# Reading the interface between a minibinder and a Spy/CpxP chaperone

How can a small protein grip a surface that mixes greasy side chains with many positive charges? That is the problem posed by this site on a Spy/CpxP family protein refolding chaperone from Comamonadaceae. The starting binder has 94 residues and three helices.

Target sequence: MNKLHKHLLAASLVAGLGLSAAFAQSPPAGGRHDPARHEQRIAKMQERHAQKLADLKAKLQIHAAQETAWNAWVAAMQPRARGQRPDLAAMTTPQRIDFMRARRAERAAAMDQRAEVTKSFYGVLSAAQQKVFDAETLRMGKGHRGHRGHHG

Starting binder: GPFYILFLDFFFNDAIFEFLDENEDVDDEDIDEAIDDLYEAADDMKDDLLDVYEEEQADGEPSEAARRRFRRSFRSFLRRAVDLVRRVRRKKND

The predicted pose of the binder on its target:
């Protein structure tokens, strides 16, 4: 394993863990809220996600015979809500530990499911489509550089 | 090769969705802007990470410029995440 690969893996793990830790420390919300604003935020996030998937679908040139597999993969890739959090302040330390372990197990199971559905979807792609999928998921295509105009 | 760009996107979307669900009562326009800024910073970081990876594959080692760009965009992404959390906390205290 070369030095750069280790740095990239470590940076990716730190980014993922850092983001989760920052969000997990937010206090639970209480009181009344505007459901329309919440729905608008969820819809905007779903629109961003759908746009990225639509771009990938176009680049893969998904055939009619592959549509069922595509739709199943898209369903597995949807962001997952966890909903209500328990009142952590009302828990003992052992109860908090058990809750955190259960949440970690749920996330791991969801990632395992996404991995398996992704492998099944990959299996219905042609060799040419697999090459495109690999490039797009690992950024081997050139199209991503064209979206960097905001930096210059 | 590894799936960490795909994994990062899905992990990031799960984290954001979970955050929005936990804070659905915060309806300030500044929060919407912070979310947009965070997504943009994530896309920039992802692009820079992919540049580093592509240079490693082509040349065996990325340039120092590509490594530096990634470090900057990674730090900007983390700063945006912390900023979002801080803004939500401020609004809850109001």
């Amino acid at each position: 394993m070369n030095k750069l690969h280790k740095h990239l893996l470590a940076a990716s793990l730190v980014a993922g863990l850092g983001l989760s830790a920052a969000f997990a420390q937010s206090p639970p919300a209480g009181g009344r809220h505007d459901p329309a604003r919440h729905e608008q935020r969820i819809a905007k996030m779903q629109e961003r996600h759908a746009q990225k998937l639509a771009d990938l679908k176009a680049k893969l040139q998904i055939h009619a015979a592959q549509e069922t597999a595509w739709n199943a993969w898209v369903a597995a890739m949807q962001p997952r809500a966890r909903g209500q959090r328990p009142d952590l302040a009302a828990m003992t330390t052992p109860q908090r530990i058990d809750f955190m372990r259960a949440r970690r197990a749920e996330r791991a199971a969801a990632m395992d499911q996404r991995a398996e559905v992704t492998k099944s979807f990959y299996g219905v792609l042609s060799a040419a489509q697999q090459k495109v999928f690999d490039a797009e998921t690992l950024r081997m295509g050139k199209g991503h550089r064209g979206h960097r105009g905001h930096h210059g | 090769g590894p799936f960490y760009i795909l994994f990062l996107d899905f992990f990031f979307n799960d984290a954001i969705f979970e955050f929005l669900d936990e804070n659905e009562d915060v309806d300030d326009e500044d929060i919407d802007e912070a979310i947009d800024d965070l997504y943009e910073a994530a896309d920039d970081m992802k692009d820079d990470l992919l540049d580093v990876y592509e240079e490693e594959q082509a040349d065996g080692e990325p340039s120092e410029a590509a490594r530096r760009r990634f470090r900057r965009s990674f730090r900007s992404f983390l700063r945006r995440a912390v900023d979002l959390v801080r803004r939500v906390r401020r609004k809850k205290n109001d």

All structures and changes in binding here come from computation, not experiment. Each round mutates the parent, the best binder so far. Residues belong to the binder unless marked as the target's.

## Round 1

Problem: What does Val85Gln do in helix 3?

Solution: Predicted affinity rises, and the mutation is kept. Valine only rests against target Ala22, whereas glutamine's amide hydrogen-bonds to that residue's backbone, a plausible source of the gain.

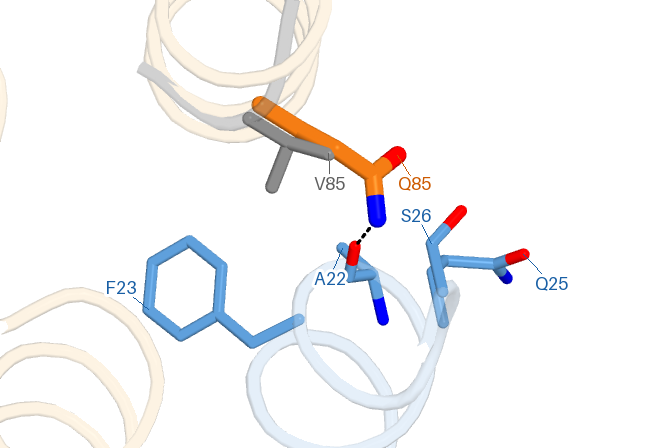
Val85Gln near target Ala22 and Phe23, with the old side chain gray, the new one orange and target residues blue. Dashes in these pictures mark polar contacts in a single prediction; the text counts only contacts that most of the models share.

## Round 2

Problem: How does Leu20Met fare in helix 1?

Solution: Predicted affinity falls, so the parent stays. Leucine lies against target Arg41 and Ile42. The mutant cannot be placed reliably on the target, leaving the cause uncertain.

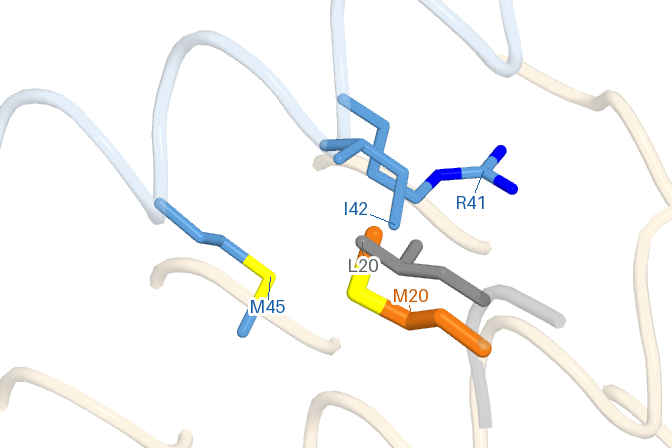
Leu20Met with target Arg41, Ile42 and Met45.

## Round 3

Problem: What follows from Phe17Leu in helix 1?

Solution: Predicted affinity rises sharply, giving a new parent. Leucine gives up phenylalanine's contact with target Ile42 but keeps target Met45, Pro79, Arg80 and Ala81. Nearby, Leu20 gains a backbone hydrogen bond to target His38. The smaller side chain may let the helix settle better.

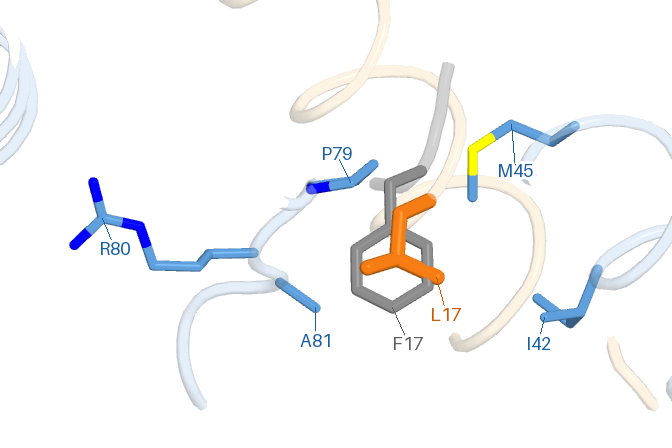
Phe17Leu with target Ile42, Met45, Pro79, Arg80 and Ala81.

## Round 4

Problem: What about Tyr4Leu, early in helix 1?

Solution: Predicted affinity holds level, and the parent stays. Tyrosine touches target Leu8 and Leu9, while leucine finds no lasting partner, so those contacts appear dispensable.

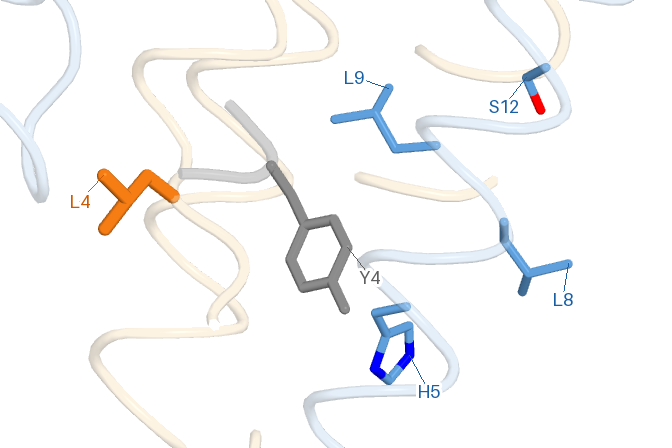
Tyr4Leu with target Leu8 and Leu9.

## Round 5

Problem: How does Glu18Asp + Leu20Met affect helix 1?

Solution: The pair is dropped because predicted affinity falls. Glutamate forms salt bridges with target Arg82, Arg85 and Arg103. The shorter aspartate keeps only the Arg85 bridge, though it hydrogen-bonds to the target's Arg82 backbone. Methionine retains leucine's contacts but is unfavorable alone, so either mutation could be responsible.

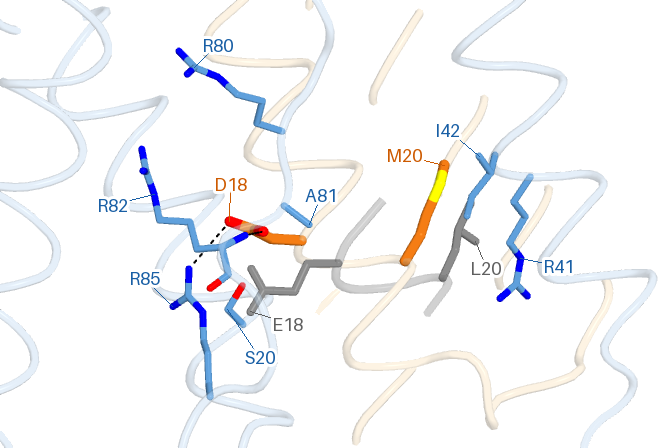
Glu18Asp + Leu20Met with target Arg41, Ile42, Arg82 and Arg85.

## Round 6

Problem: What happens with Phe3Tyr + Leu50Ala, in helices 1 and 2?

Solution: Predicted affinity rises, and both are carried forward. Tyr3 grazes target Ala115, where phenylalanine had no stable contact. Alanine keeps leucine's partners, target Leu138 and Arg139, while Asp47 gains a backbone hydrogen bond and Asp51 a salt bridge to that arginine. Less bulk may allow a closer approach, but neither mutation is tested alone.

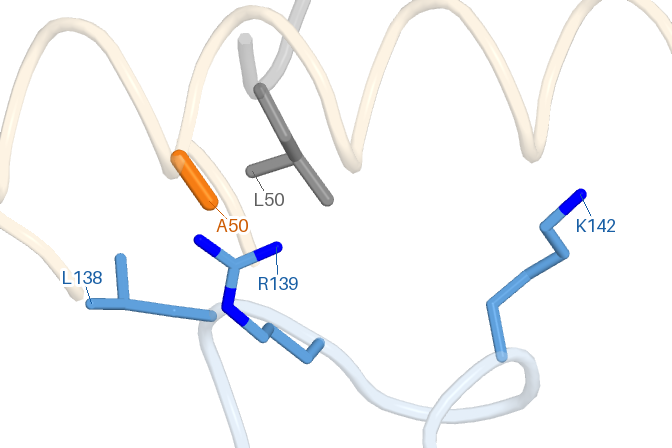
Leu50Ala with target Leu138, Arg139 and Lys142.

## Round 7

Problem: What comes of Leu6Lys + Leu78Tyr, in helices 1 and 3?

Solution: Predicted affinity falls, and neither is kept. Leu6 touches target Thr137 and Met140, but lysine holds only the threonine. Position 78 has no lasting target contact either way. Charge in a greasy spot is a likely cost, though tyrosine could disturb the binder itself.

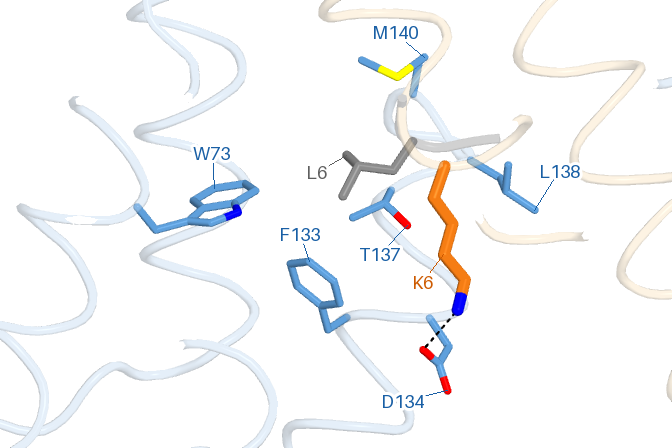
Leu6Lys with target Thr137 and Met140.

## Round 8

Problem: How does Phe10Leu + Tyr53Ile fare, in helices 1 and 2?

Solution: The parent stays, with predicted affinity essentially unchanged. Phe10 touches target His49, Leu53, Trp73, Met77 and Met140. Leucine keeps Met77 and turns to target Met111 and Arg114, perhaps an even trade. Isoleucine preserves tyrosine's contact with target Leu138.

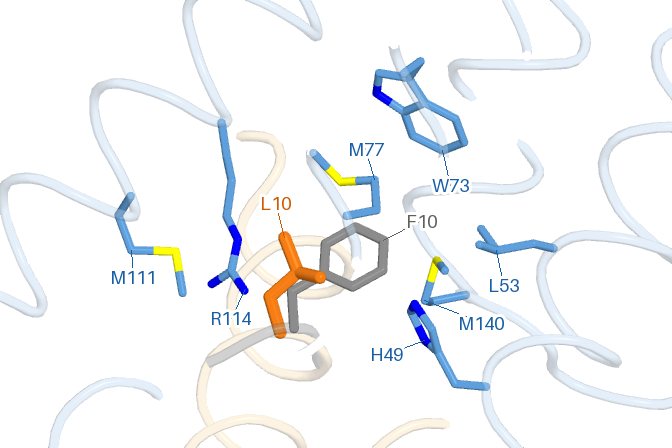
Phe10Leu with target Trp73, Met77, Met111 and Arg114.

## Round 9

Problem: What does Phe10Leu + Tyr39Lys do to the same two helices?

Solution: Predicted affinity falls steeply, and the pair is dropped. The parent's Tyr39 leans on target Arg48, but the mutant's placement is too uncertain to read contacts. Since Leu10 is tolerated in round 8, suspicion rests on lysine.

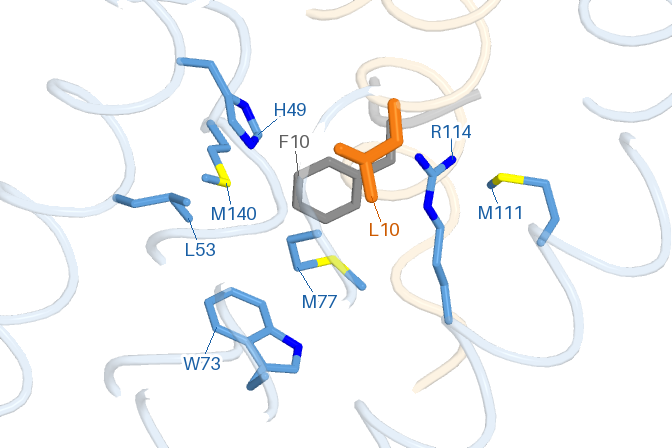
Phe10Leu with target His49, Trp73 and Met77.

## Round 10

Problem: What follows from Phe10Ile + Leu20Phe in helix 1?

Solution: Predicted affinity hardly moves, so the parent stays. The binder shifts, and Ile10, like leucine earlier, meets target Met77, Met111 and Arg114. Phe20 retains leucine's contacts with target His38, Arg41 and Ile42, suggesting room for a ring.

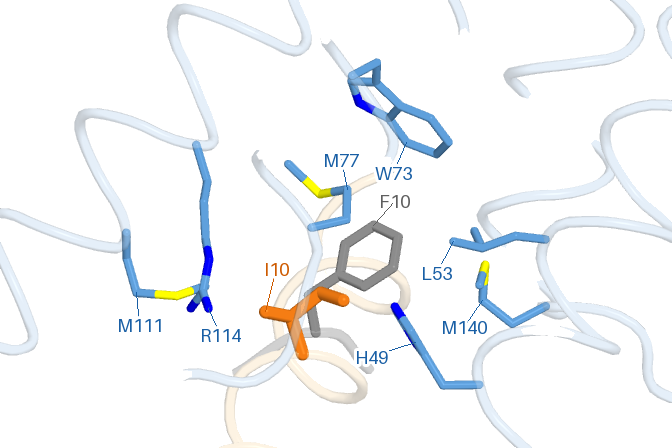
Phe10Ile with target Met77, Met111 and Arg114.

## Round 11

Problem: What about Ala15Leu + Glu55Asp, in helices 1 and 2?

Solution: Predicted affinity stays about level, and neither is kept. Leucine reaches target Gly16, Leu19 and Arg107, where alanine had no regular partner. Neither acid at 55 engages the target. Added contact need not bring a predicted gain.

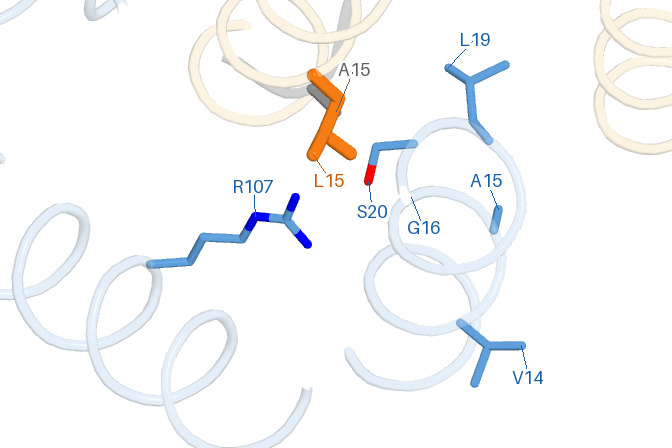
Ala15Leu with target Gly16, Leu19 and Arg107.

## Round 12

Problem: How does Glu18Asp + Tyr39Phe fare, in helices 1 and 2?

Solution: Predicted affinity falls, leaving the parent in place. Aspartate loses this parent's salt bridges to target Arg82, Arg103 and Arg107, settling for a hydrogen bond to the Arg82 backbone. Phe39 keeps target Arg48 and adds target Met45. The acid's shorter reach is the likelier cost, though it is not isolated.

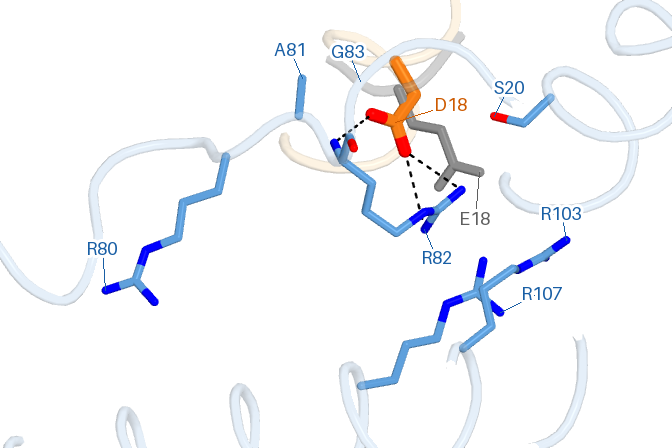
Glu18Asp with target Arg82, Arg103 and Arg107.

## Round 13

Problem: What does Glu40Asp do in helix 2?

Solution: Predicted affinity is much the same, so the parent stays. Glutamate has no lasting partner, and aspartate merely brushes target His147 and His150. This position seems peripheral.

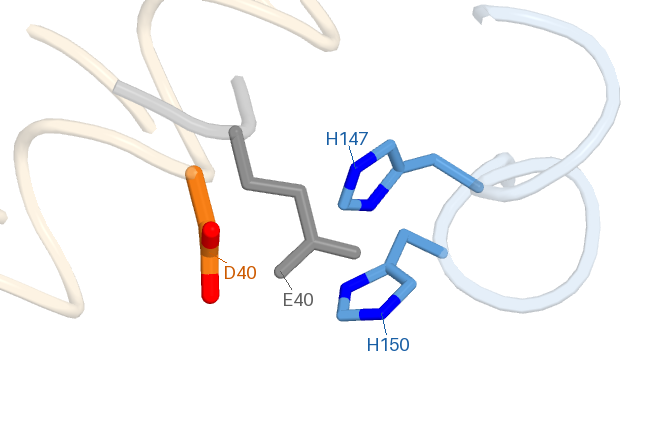
Glu40Asp with target His147 and His150.

## Round 14

Problem: What comes of Asn23Leu + Glu54Trp, in helices 1 and 2?

Solution: Predicted affinity falls, and both are discarded. Leucine firms up asparagine's faint contact with target Arg41. Tryptophan still touches target Leu138 but cannot replace glutamate's salt bridge to target Arg139. The binder also shifts, and Asp27 loses target Arg37, so the cost may be shared.

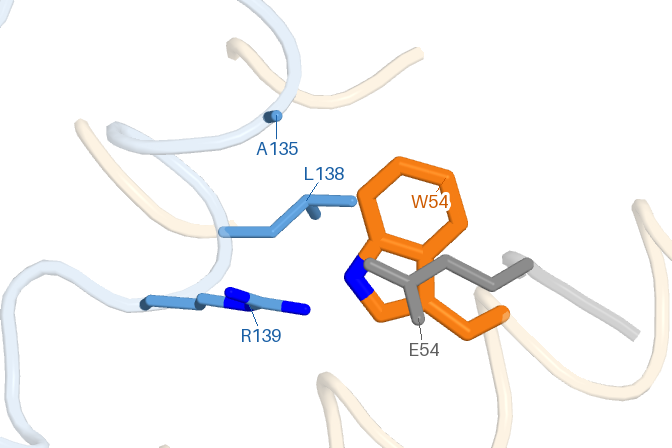
Glu54Trp with target Leu138 and Arg139.

## Round 15

Problem: What happens with Asp9Tyr + Phe10Leu, neighbors in helix 1?

Solution: Predicted affinity rises, and this becomes the parent. Tyrosine gives up aspartate's salt bridge to target Lys52, but lies against target His49, Lys52 and Met140 and hydrogen-bonds to the histidine. Leu10 touches target Met77 and Arg114 as the binder shifts. Tyrosine thus takes over two of Phe10's former partners, so the mutations may cooperate.

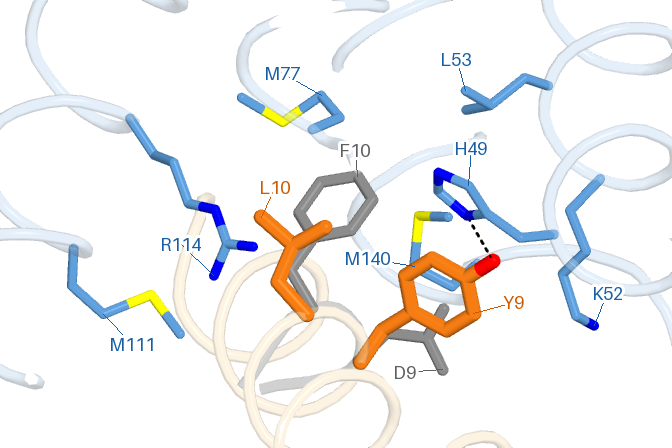
Asp9Tyr + Phe10Leu with target His49, Lys52, Met77, Arg114 and Met140.

## Round 16

Problem: How does Leu20Met + Tyr39Lys fare, in helices 1 and 2?

Solution: A large fall in predicted affinity leaves the parent in place. Methionine loses leucine's contact with target Ile42. Lysine puts a positive charge near target Arg48, where tyrosine's ring lay, and probably repels it. The binder shifts, and Asn13 loses its hydrogen bond to target His49.

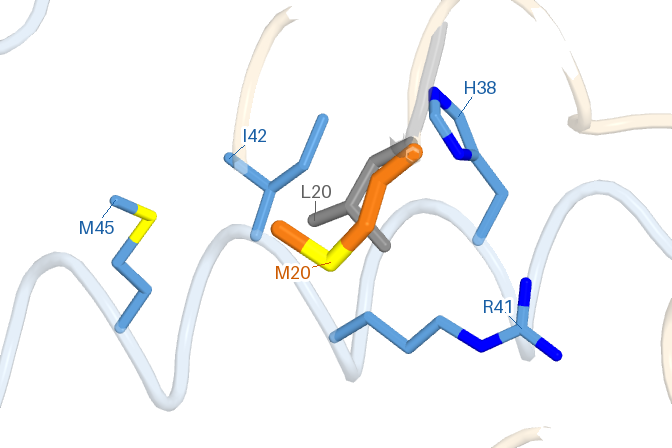
Leu20Met with target His38, Arg41 and Ile42.

## Round 17

Problem: What does Tyr39Lys do by itself?

Solution: Predicted affinity falls sharply, and the mutation is dropped. Tyrosine's contact with target Arg48 disappears, lysine finds no stable substitute, and Asn13 again loses target His49. An aromatic ring can lie against arginine, whereas lysine brings a like charge. This mutation could account for much of the loss in rounds 9 and 16.

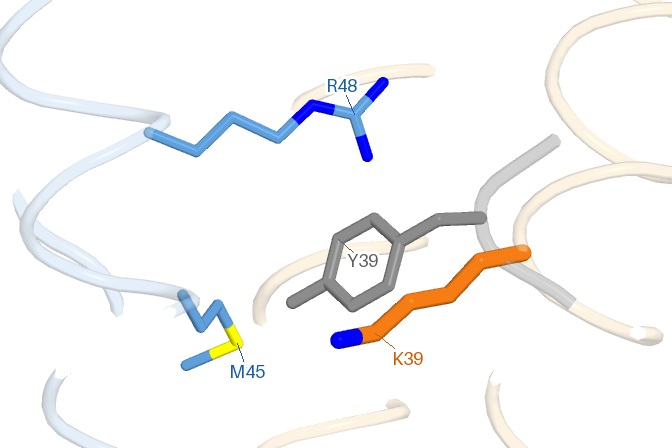
Tyr39Lys with target Met45 and Arg48.

## Round 18

Problem: What follows from Leu6Lys + Phe74His, in helices 1 and 3?

Solution: Predicted affinity falls a long way, so the parent stays. Lysine loses both of leucine's partners, target Thr137 and Met140. Histidine trades phenylalanine's contacts with target Ser12 and Leu13 for a glancing one with target Ala11, and the binder shifts. Both mutations make a hydrophobic position polar, and either may contribute.

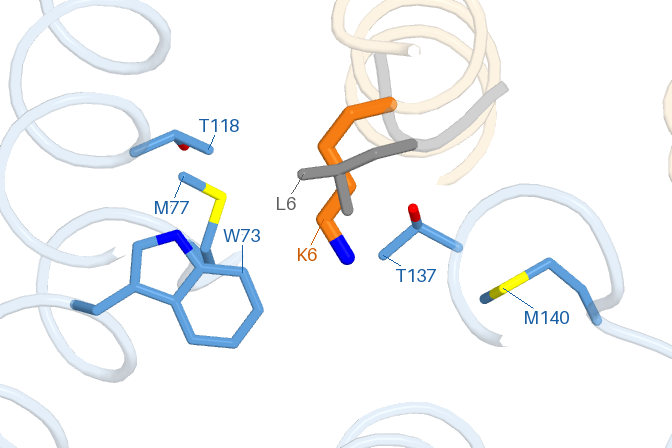
Leu6Lys with target Thr137 and Met140.

## What this target wants

The best design comes from round 15 and carries Phe3Tyr + Asp9Tyr + Phe10Leu + Phe17Leu + Leu50Ala + Val85Gln. Its modelled interface is confident, and its predicted affinity is far above the start's.

Final binder: GPYYILFLYLFFNDAILEFLDENEDVDDEDIDEAIDDLYEAADDMKDDLADVYEEEQADGEPSEAARRRFRRSFRSFLRRAVDLQRRVRRKKND

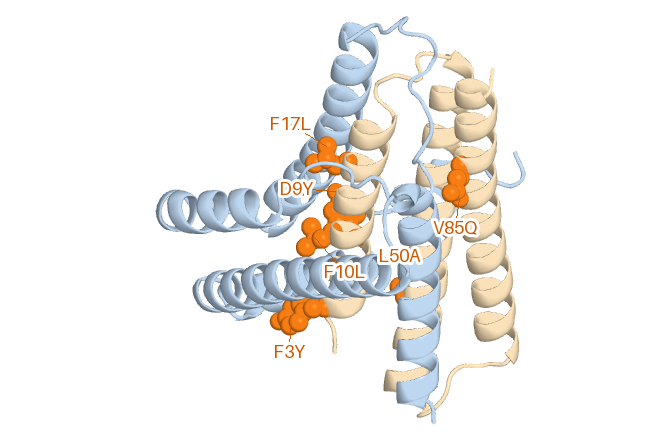
The whole final complex, with the target pale blue, the binder pale orange and side chains that differ from the start as orange spheres.

The predictions favor a largely hydrophobic face on helix 1. The clearest preference is leucine over phenylalanine at 17, against target Met45 and Pro79. Leu6 covers target Thr137 and Met140, Leu20 meets target Arg41 and Ile42, and Tyr9 with Leu10 spans target His49 to Met77.

Around that face, they favor partners for the target's arginines: an aromatic ring at 39 for Arg48, and glutamates at 18 for Arg103 and Arg107 and at 54 for Arg139. A small residue at 50 and a hydrophobic one at 74 also appear suitable, though these and the glutamates are tested only in pairs. Position 85 does better with glutamine, which can hydrogen-bond to the target backbone.

They most clearly disfavor lysine at 39, followed by methionine at 20. On paired evidence alone, they also argue against lysine at 6, aspartate at 18, tryptophan at 54 and histidine at 74.